The target is the cell division protein SepF.

Target sequence: MVLERIFGKSLKDVEEEDEEYIDFNKIIEKPKNVEGKMEIKIEKLLEFRDAEKIQREVREGKIVLAETEELKEKDIGELKRAIERIKKTIIAIDGDIVMGPKSILIVCPGSVVISRRK

Starting binder sequence: SEPSKEELEEMIEEVIETLRELLREQARLAAAAGGEESRREIARLFEEIQEYARILLRLIRRYMEAESS

Computed backbone of the complex, before any changes:
């Protein structure tokens, strides 16, 4: 797996000499007062209607990783409409929504407080 | 000192792929007719998923800060 090699190389660098250059301990602070248990779902956003499932899951307090590449290539207008619908829920629950690498839409509920600890 | 936006993207991709693998294995075990050891493994995978979820959220926060700079 390509990702395993990248991750392993990072760990190797930390163990050898360039530990200060790539140091997970510096960029990943340990969580303080982690609220409850987090549930993660990976979903496919293939059409506008799939937004409802994502909205429901994030309202339930789940972190949703939505694959959007197929819809983006098929109909970017429909993708934009789906994201706008999901944003309405995110605003209502004071959550977060981010488009990550490889068109993975990352949707976080407001109950996940680790990311705003400052 | 601080990882670049590109480095953060790579780390996020790695964590997401790890989470995908863990969730797939958890689903596989849940679908199988298993005993006590299977249930214990599902619980262990859940805890591992928790750890990677925390890492993911931190990486996303740093990524969002890098975007707005």

All structures and effects on binding described here are computed by a predictive model, and none is measured in a laboratory.

The first trial is Arg20Val, in the binder's first helix. The arginine rests against the target's Ile42 and forms a salt bridge with its Glu67. Compared with the starting design, which is the running best, the variant is predicted to bind worse and is set aside. Valine still reaches Ile42, but it is short and uncharged, and the salt bridge disappears. The binder also shifts, gaining some contacts, including a salt bridge from its Glu13 to the target's Lys102, and losing others at the target's Pro101 and Leu65. The likely lesson is that arginine does two jobs here, packing with its stem and pairing with its tip, and valine can take over only the first.

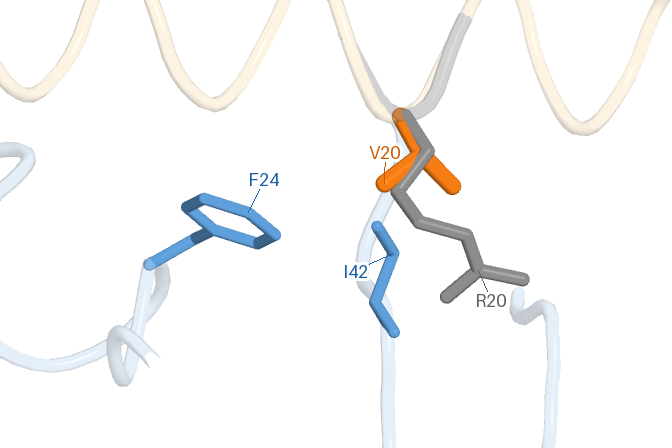
Arg20Val near the target's Phe24 and Ile42, with the old side chain in gray, the new one in orange and target residues in blue. These views use one predicted model apiece and draw its polar contacts as dashes; the discussion ignores those that don't recur across predictions.

The next trial, Arg61Gln, changes a residue of the second helix that has no steady contact with the target at this stage. Carrying Arg61Gln, the predicted complex appears about as stable as the running best, and the arginine stays. The pose moves, and the glutamine only grazes the target's Ile114 and Ser115. One long polar side chain seems able to stand in for another when neither is firmly engaged.

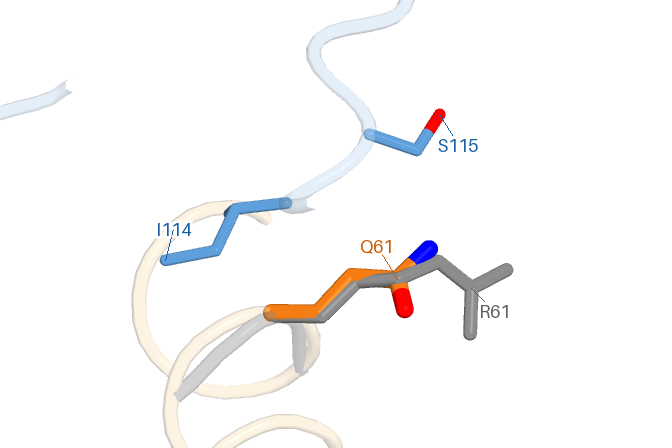
Arg61Gln beside the target's Ile114 and Ser115.

Arg61Asn puts a shorter amide in place of the same unengaged arginine. If this substitution were made, binding would probably be compromised, so it is not kept. Asparagine just brushes the target's Ile114, and the shifted binder picks up contacts with the target's Leu3 and Arg5. These contacts do not explain the decline. Asparagine is less comfortable in a helix than glutamine or arginine, which may account for the difference.

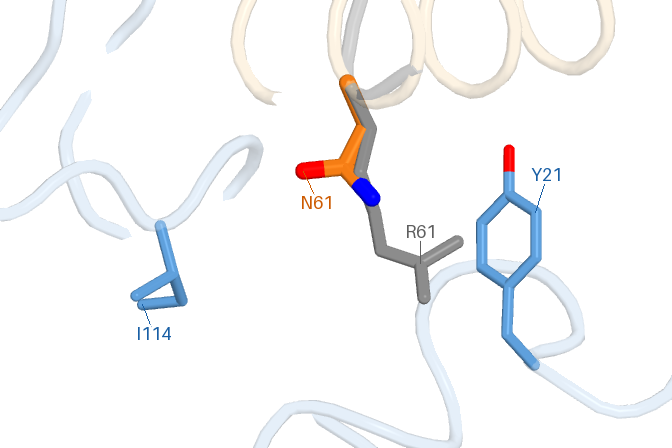
Arg61Asn with the target's Tyr21 and Ile114.

Leu23Pro alters a leucine of the first helix that lies against Ile40 and Ile42, on a strand of the target. The prediction is far worse than for the running best, and the leucine remains. The model can no longer place the binder with confidence. Proline lacks the backbone amide hydrogen that a helix needs, and it cannot reach as far as leucine, so it probably distorts the helix while giving up hydrophobic contact.

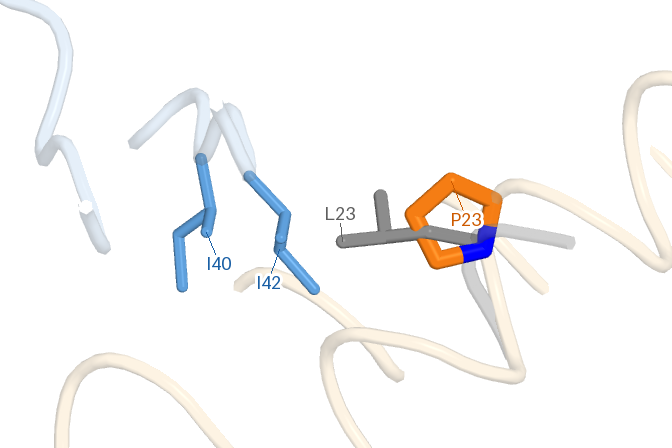
Leu23Pro next to the target's Ile40 and Ile42.

The following trial combines Gln50Ser + Arg54Lys, one turn apart on the second helix. Gln50 lies against the target's Lys37 and Met38 and hydrogen bonds to the backbone of Met38, while Arg54 touches the target's Pro31 and Met38. With both substitutions, the modelled complex appears more stable, and this design becomes the running best.

Ser50 preserves the hydrogen bond with a much smaller side chain. Lys54 stays against Met38 and adds a hydrogen bond to the backbone of the target's Gly36. As the pose adjusts, the binder's Phe46 meets Glu39 and its Glu47 meets Lys37, while its Glu13 trades contact with Pro101 for a salt bridge to Lys102. Smaller polar side chains may let the helix settle more closely along this target loop, although neither substitution can be credited separately.

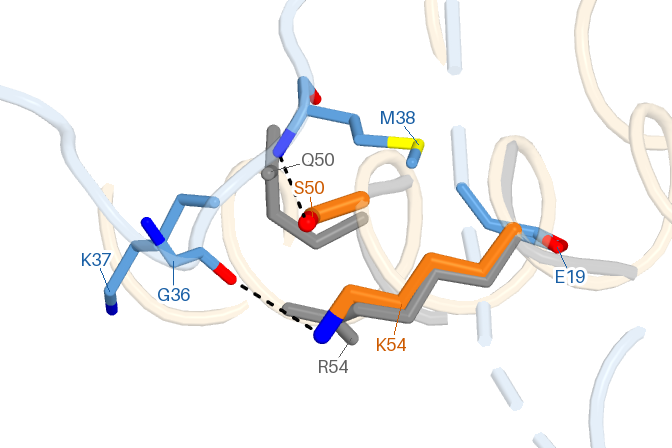
Gln50Ser + Arg54Lys with the target's Glu19, Gly36, Lys37 and Met38.

Met64Leu lies toward the end of the second helix, where methionine contacts the target's Val98. Binding would probably improve with this substitution, and it is carried forward into the running best. Leucine has the same partner, and a shift in pose removes a contact between the binder's Glu48 and the target's Leu3, so the contacts offer no clear explanation. Leucine is branched and less flexible than methionine, and may cover the valine while giving up less freedom of motion.

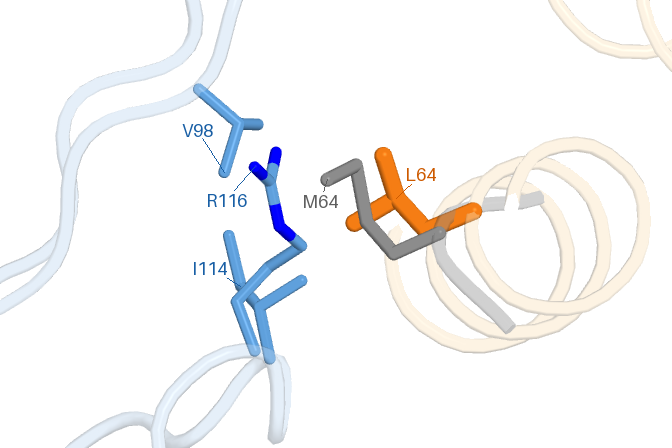
Met64Leu among the target's Val98, Ile114 and Arg116.

In Leu57Lys, the residue replaced sits midway along the contact face of the second helix, against the target's Met38, Ile63 and Val112. This variant is predicted to be far worse than the running best and is dropped. No reliable pose emerges. The leucine's partners are all nonpolar, and a lysine among them would probably have to shed water from its charged tip without finding an opposite charge in return.

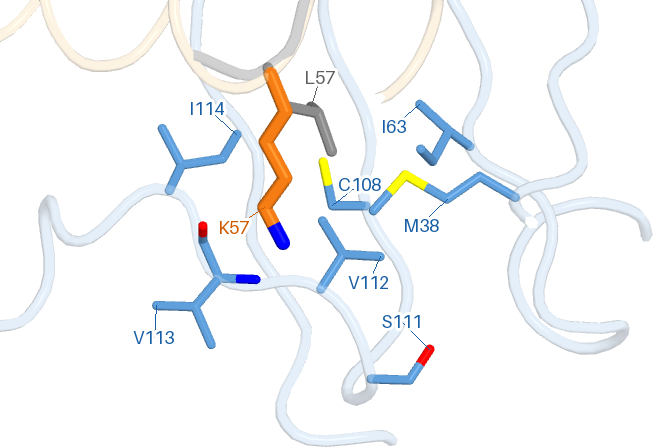
Leu57Lys amid target residues including Met38, Ile63, Cys108, Val112 and Ile114.

Leu57Arg tries arginine in place of the same leucine, facing the target's Met38, Ile63 and Val112. Carrying it, the computed complex appears far less stable than the running best, so Leu57 is retained. Again the binder has no dependable placement. Arginine spreads its charge over a flat group that can lie against nonpolar surfaces, but that seems insufficient here. Together, the two results suggest that this site has little tolerance for a long, positively charged side chain.

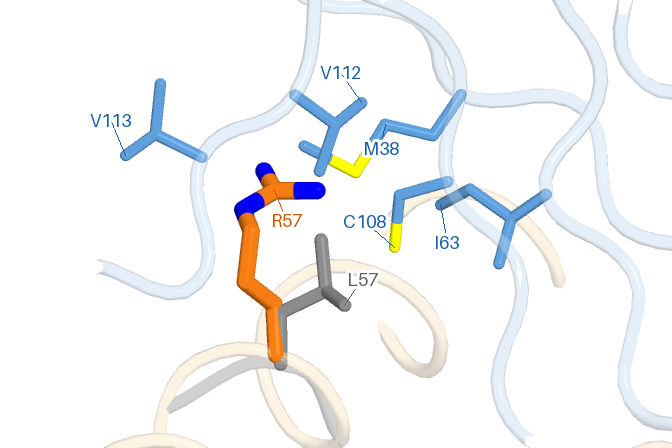
Leu57Arg with the target's Met38, Ile63, Cys108, Val112 and Val113.

Ser50Gly removes the binder side chain that touches the target's Lys37 and Met38, at the position that hydrogen bonds to the Met38 backbone. Binding would probably be severely compromised, and the serine is kept. The model finds no convincing arrangement of the complex. Glutamine and serine both support the hydrogen bond, whereas glycine has no side chain to offer and also loosens a helix. Small size alone therefore seems not to be what this position needs.

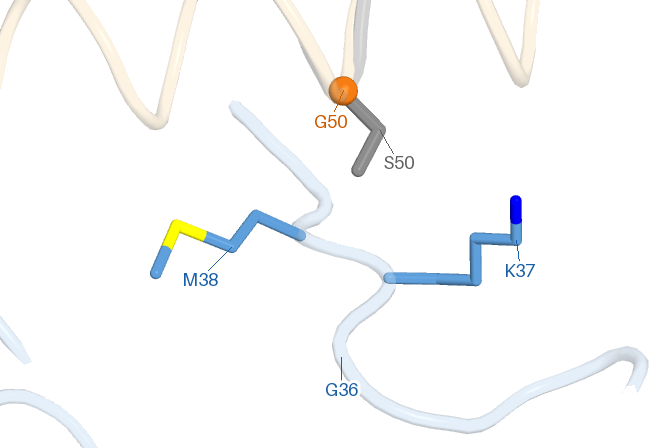
Ser50Gly beside the target's Gly36, Lys37 and Met38.

Tyr63Trp exchanges one aromatic residue for another near the end of the second helix, where the tyrosine rests on the target's Pro101. The prediction is better than for the running best, and the tryptophan variant takes its place. After an adjustment of the pose, the larger ring system covers the target's Gly100 as well as Pro101. Glycine leaves its backbone exposed and proline presents a ring of carbon and hydrogen, so the pair probably makes a good seat for a broad, flat side chain.

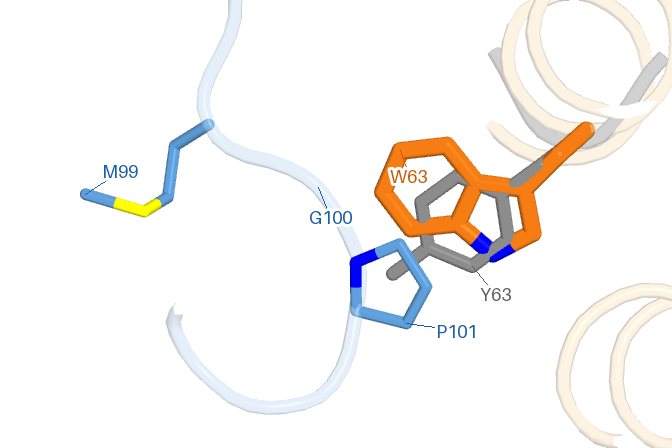
Tyr63Trp by the target's Met99, Gly100 and Pro101.

Arg61Leu returns to a position whose surroundings have changed. In the current running best, the binder's Arg61 hydrogen bonds to the backbone of the target's Val113 and lies against Ile114. With leucine there, the predicted complex appears far less stable, and the substitution is discarded. Leucine touches the target's Ser115 instead, and both of the arginine's interactions are lost. Reach and polarity together may be what matters, since glutamine, which is tolerated in the earlier design, has both, while asparagine and leucine are shorter and leucine's side chain cannot hydrogen bond. A position that looks idle in one design can become engaged after changes elsewhere.

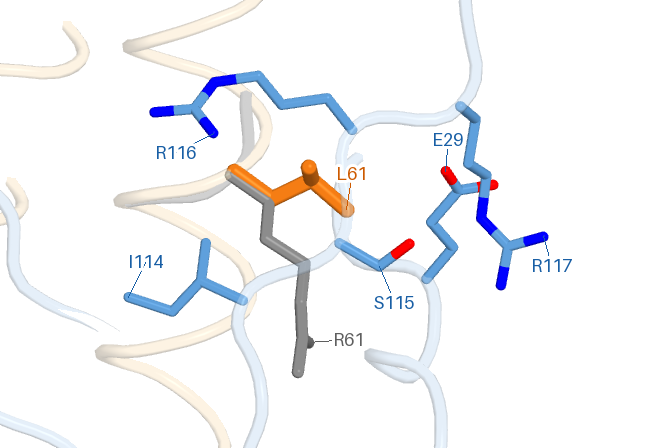
Arg61Leu with the target's Glu29, Ile114, Ser115, Arg116 and Arg117.

Ser1Asn changes the binder's first residue, which lies outside the helices and makes no lasting contact with the target. If it were made, binding would probably be much the same, and the running best stands. The pose shifts, but asparagine finds no steady partner either. A swap between small polar residues at a free chain end presumably leaves the important interactions alone.

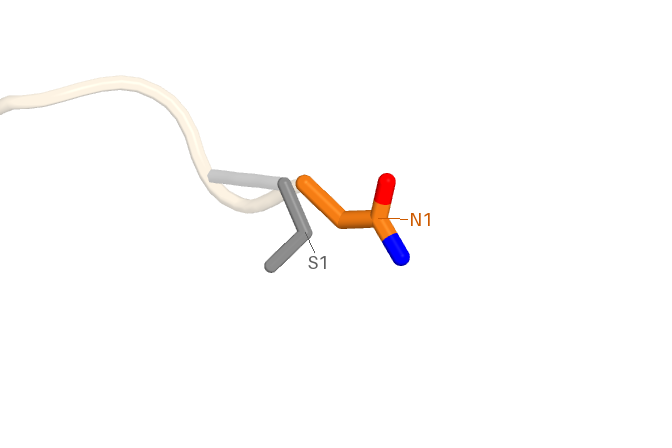
Ser1Asn, with no target residue near enough to be drawn.

Phe46Ala shortens an aromatic side chain of the second helix that leans on the target's Lys37 and Glu39. The variant is predicted to be about equivalent to the running best and is not adopted. Alanine has no steady contact with the target, so the ring's contribution seems small. Its partners are flexible, charged residues that probably offer little hydrophobic shelter, and alanine's strong preference for helices may offset whatever is lost.

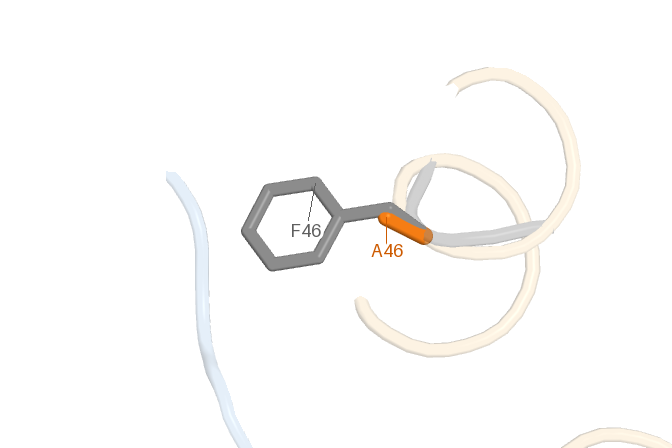
Phe46Ala, shown without target residues because none lies close enough.

Phe46Gln offers a polar replacement for the same ring beside the target's Lys37 and Glu39. Carrying Phe46Gln, the modelled complex appears about as stable as the running best, which keeps its phenylalanine. The binder moves, and the glutamine hydrogen bonds to the backbone of the target's Met38. A new hydrogen bond need not bring a net gain, since it may merely replace bonds to water. With aromatic, small and polar residues performing alike, this position appears permissive.

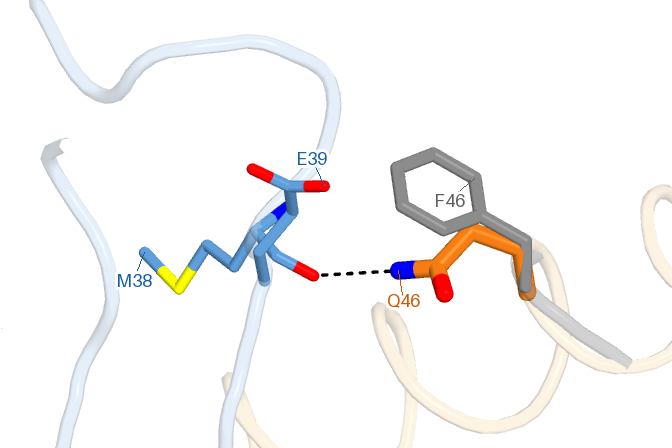
Phe46Gln next to the target's Met38 and Glu39.

Ile60Gly takes away a side chain of the second helix that sits against Ile106, on one of the target's strands. This would probably do great harm to binding, and Ile60 stays. The prediction gives no trustworthy pose. Glycine would be expected to leave a gap over the hydrophobic surface and make the helix more flexible, and this trial cannot separate the two effects.

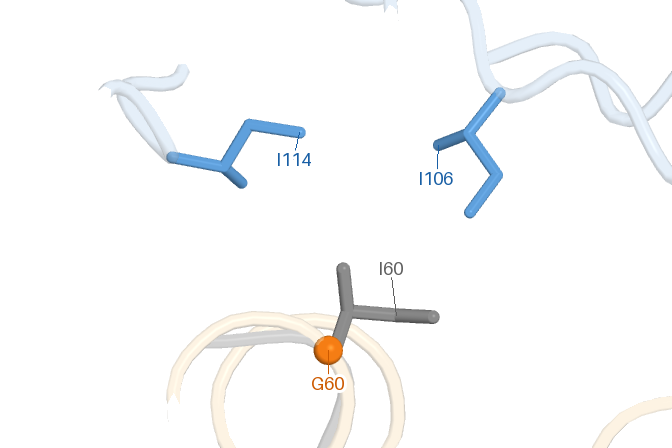
Ile60Gly with the target's Ile106 and Ile114.

Leu19Trp enlarges a residue of the first helix that meets the target's Ile40. Against the running best, the predicted result is far worse, so the leucine is left in place. The binder cannot be positioned with any confidence. Both side chains are hydrophobic, which points to shape as the likely problem. The bulky, rigid indole that suits position 63 may have no room here between the helices and the target's strand.

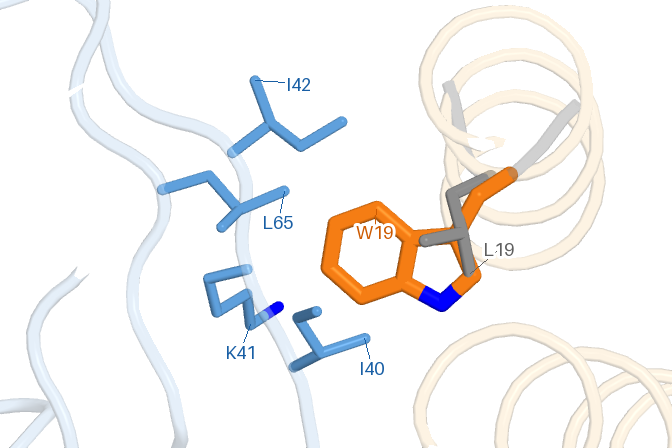
Leu19Trp among the target's Ile40, Lys41, Ile42 and Leu65.

Glu13Arg reverses a charge on the first helix, where the glutamate lies against the target's Lys102 and forms a salt bridge with it. With arginine, the computed complex appears less stable than the running best, and the substitution is not taken up. The pose shifts, and the new positive charge sits close to that of Lys102. Replacing an attraction with a repulsion is the likely cause.

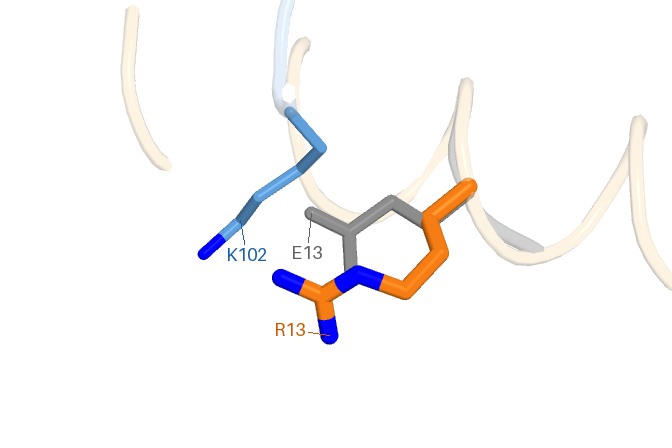
Glu13Arg beside the target's Lys102.

The best design overall carries Gln50Ser + Arg54Lys + Tyr63Trp + Met64Leu, all on the second helix. It is predicted to bind far better than the starting design, and its interface is modelled with confidence.

Final binder sequence: SEPSKEELEEMIEEVIETLRELLREQARLAAAAGGEESRREIARLFEEISEYAKILLRLIRRWLEAESS

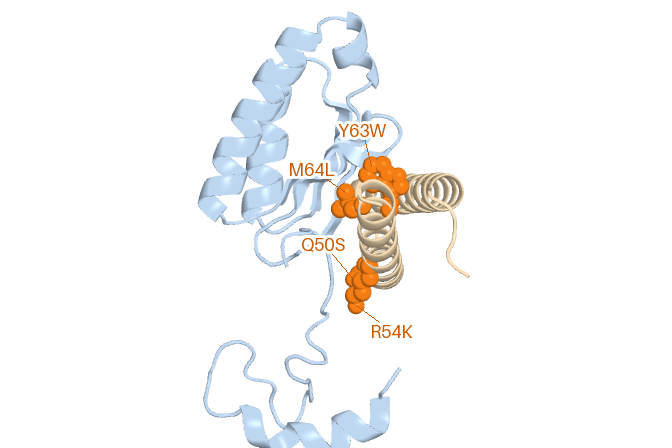
The whole final complex, with the target in pale blue, the binder in pale orange and the side chains that differ from the start as orange spheres.

The predictions favor a binder that covers the hydrophobic face of SepF's strands with medium-sized aliphatic side chains. The binder's Leu19 meets Ile40, Leu23 meets Ile42, Ile60 meets Ile106, and Leu57 sits among Met38, Ile63, Val112 and Ile114. The binder's Ile16, Ala53 and Leu56 also line this face, though they go untested. Toward the end of the second helix, the preferences are leucine at 64, against the target's Val98, and tryptophan at 63, over its Gly100 and Pro101.

Around this core, the predictions favor polar side chains that reach the backbone of the target's loops, with the binder's Ser50 at Met38, Lys54 at Gly36 and Arg61 at Val113. They also favor complementary charges, pairing the binder's Glu13 with Lys102 and its Arg20 with Glu67. Positions 1 and 46 tolerate the changes tried. The choices to avoid are positive charge at 57 or 13, tryptophan at 19, valine at 20, asparagine or leucine at 61, and glycine or proline in place of helical residues that hold the target.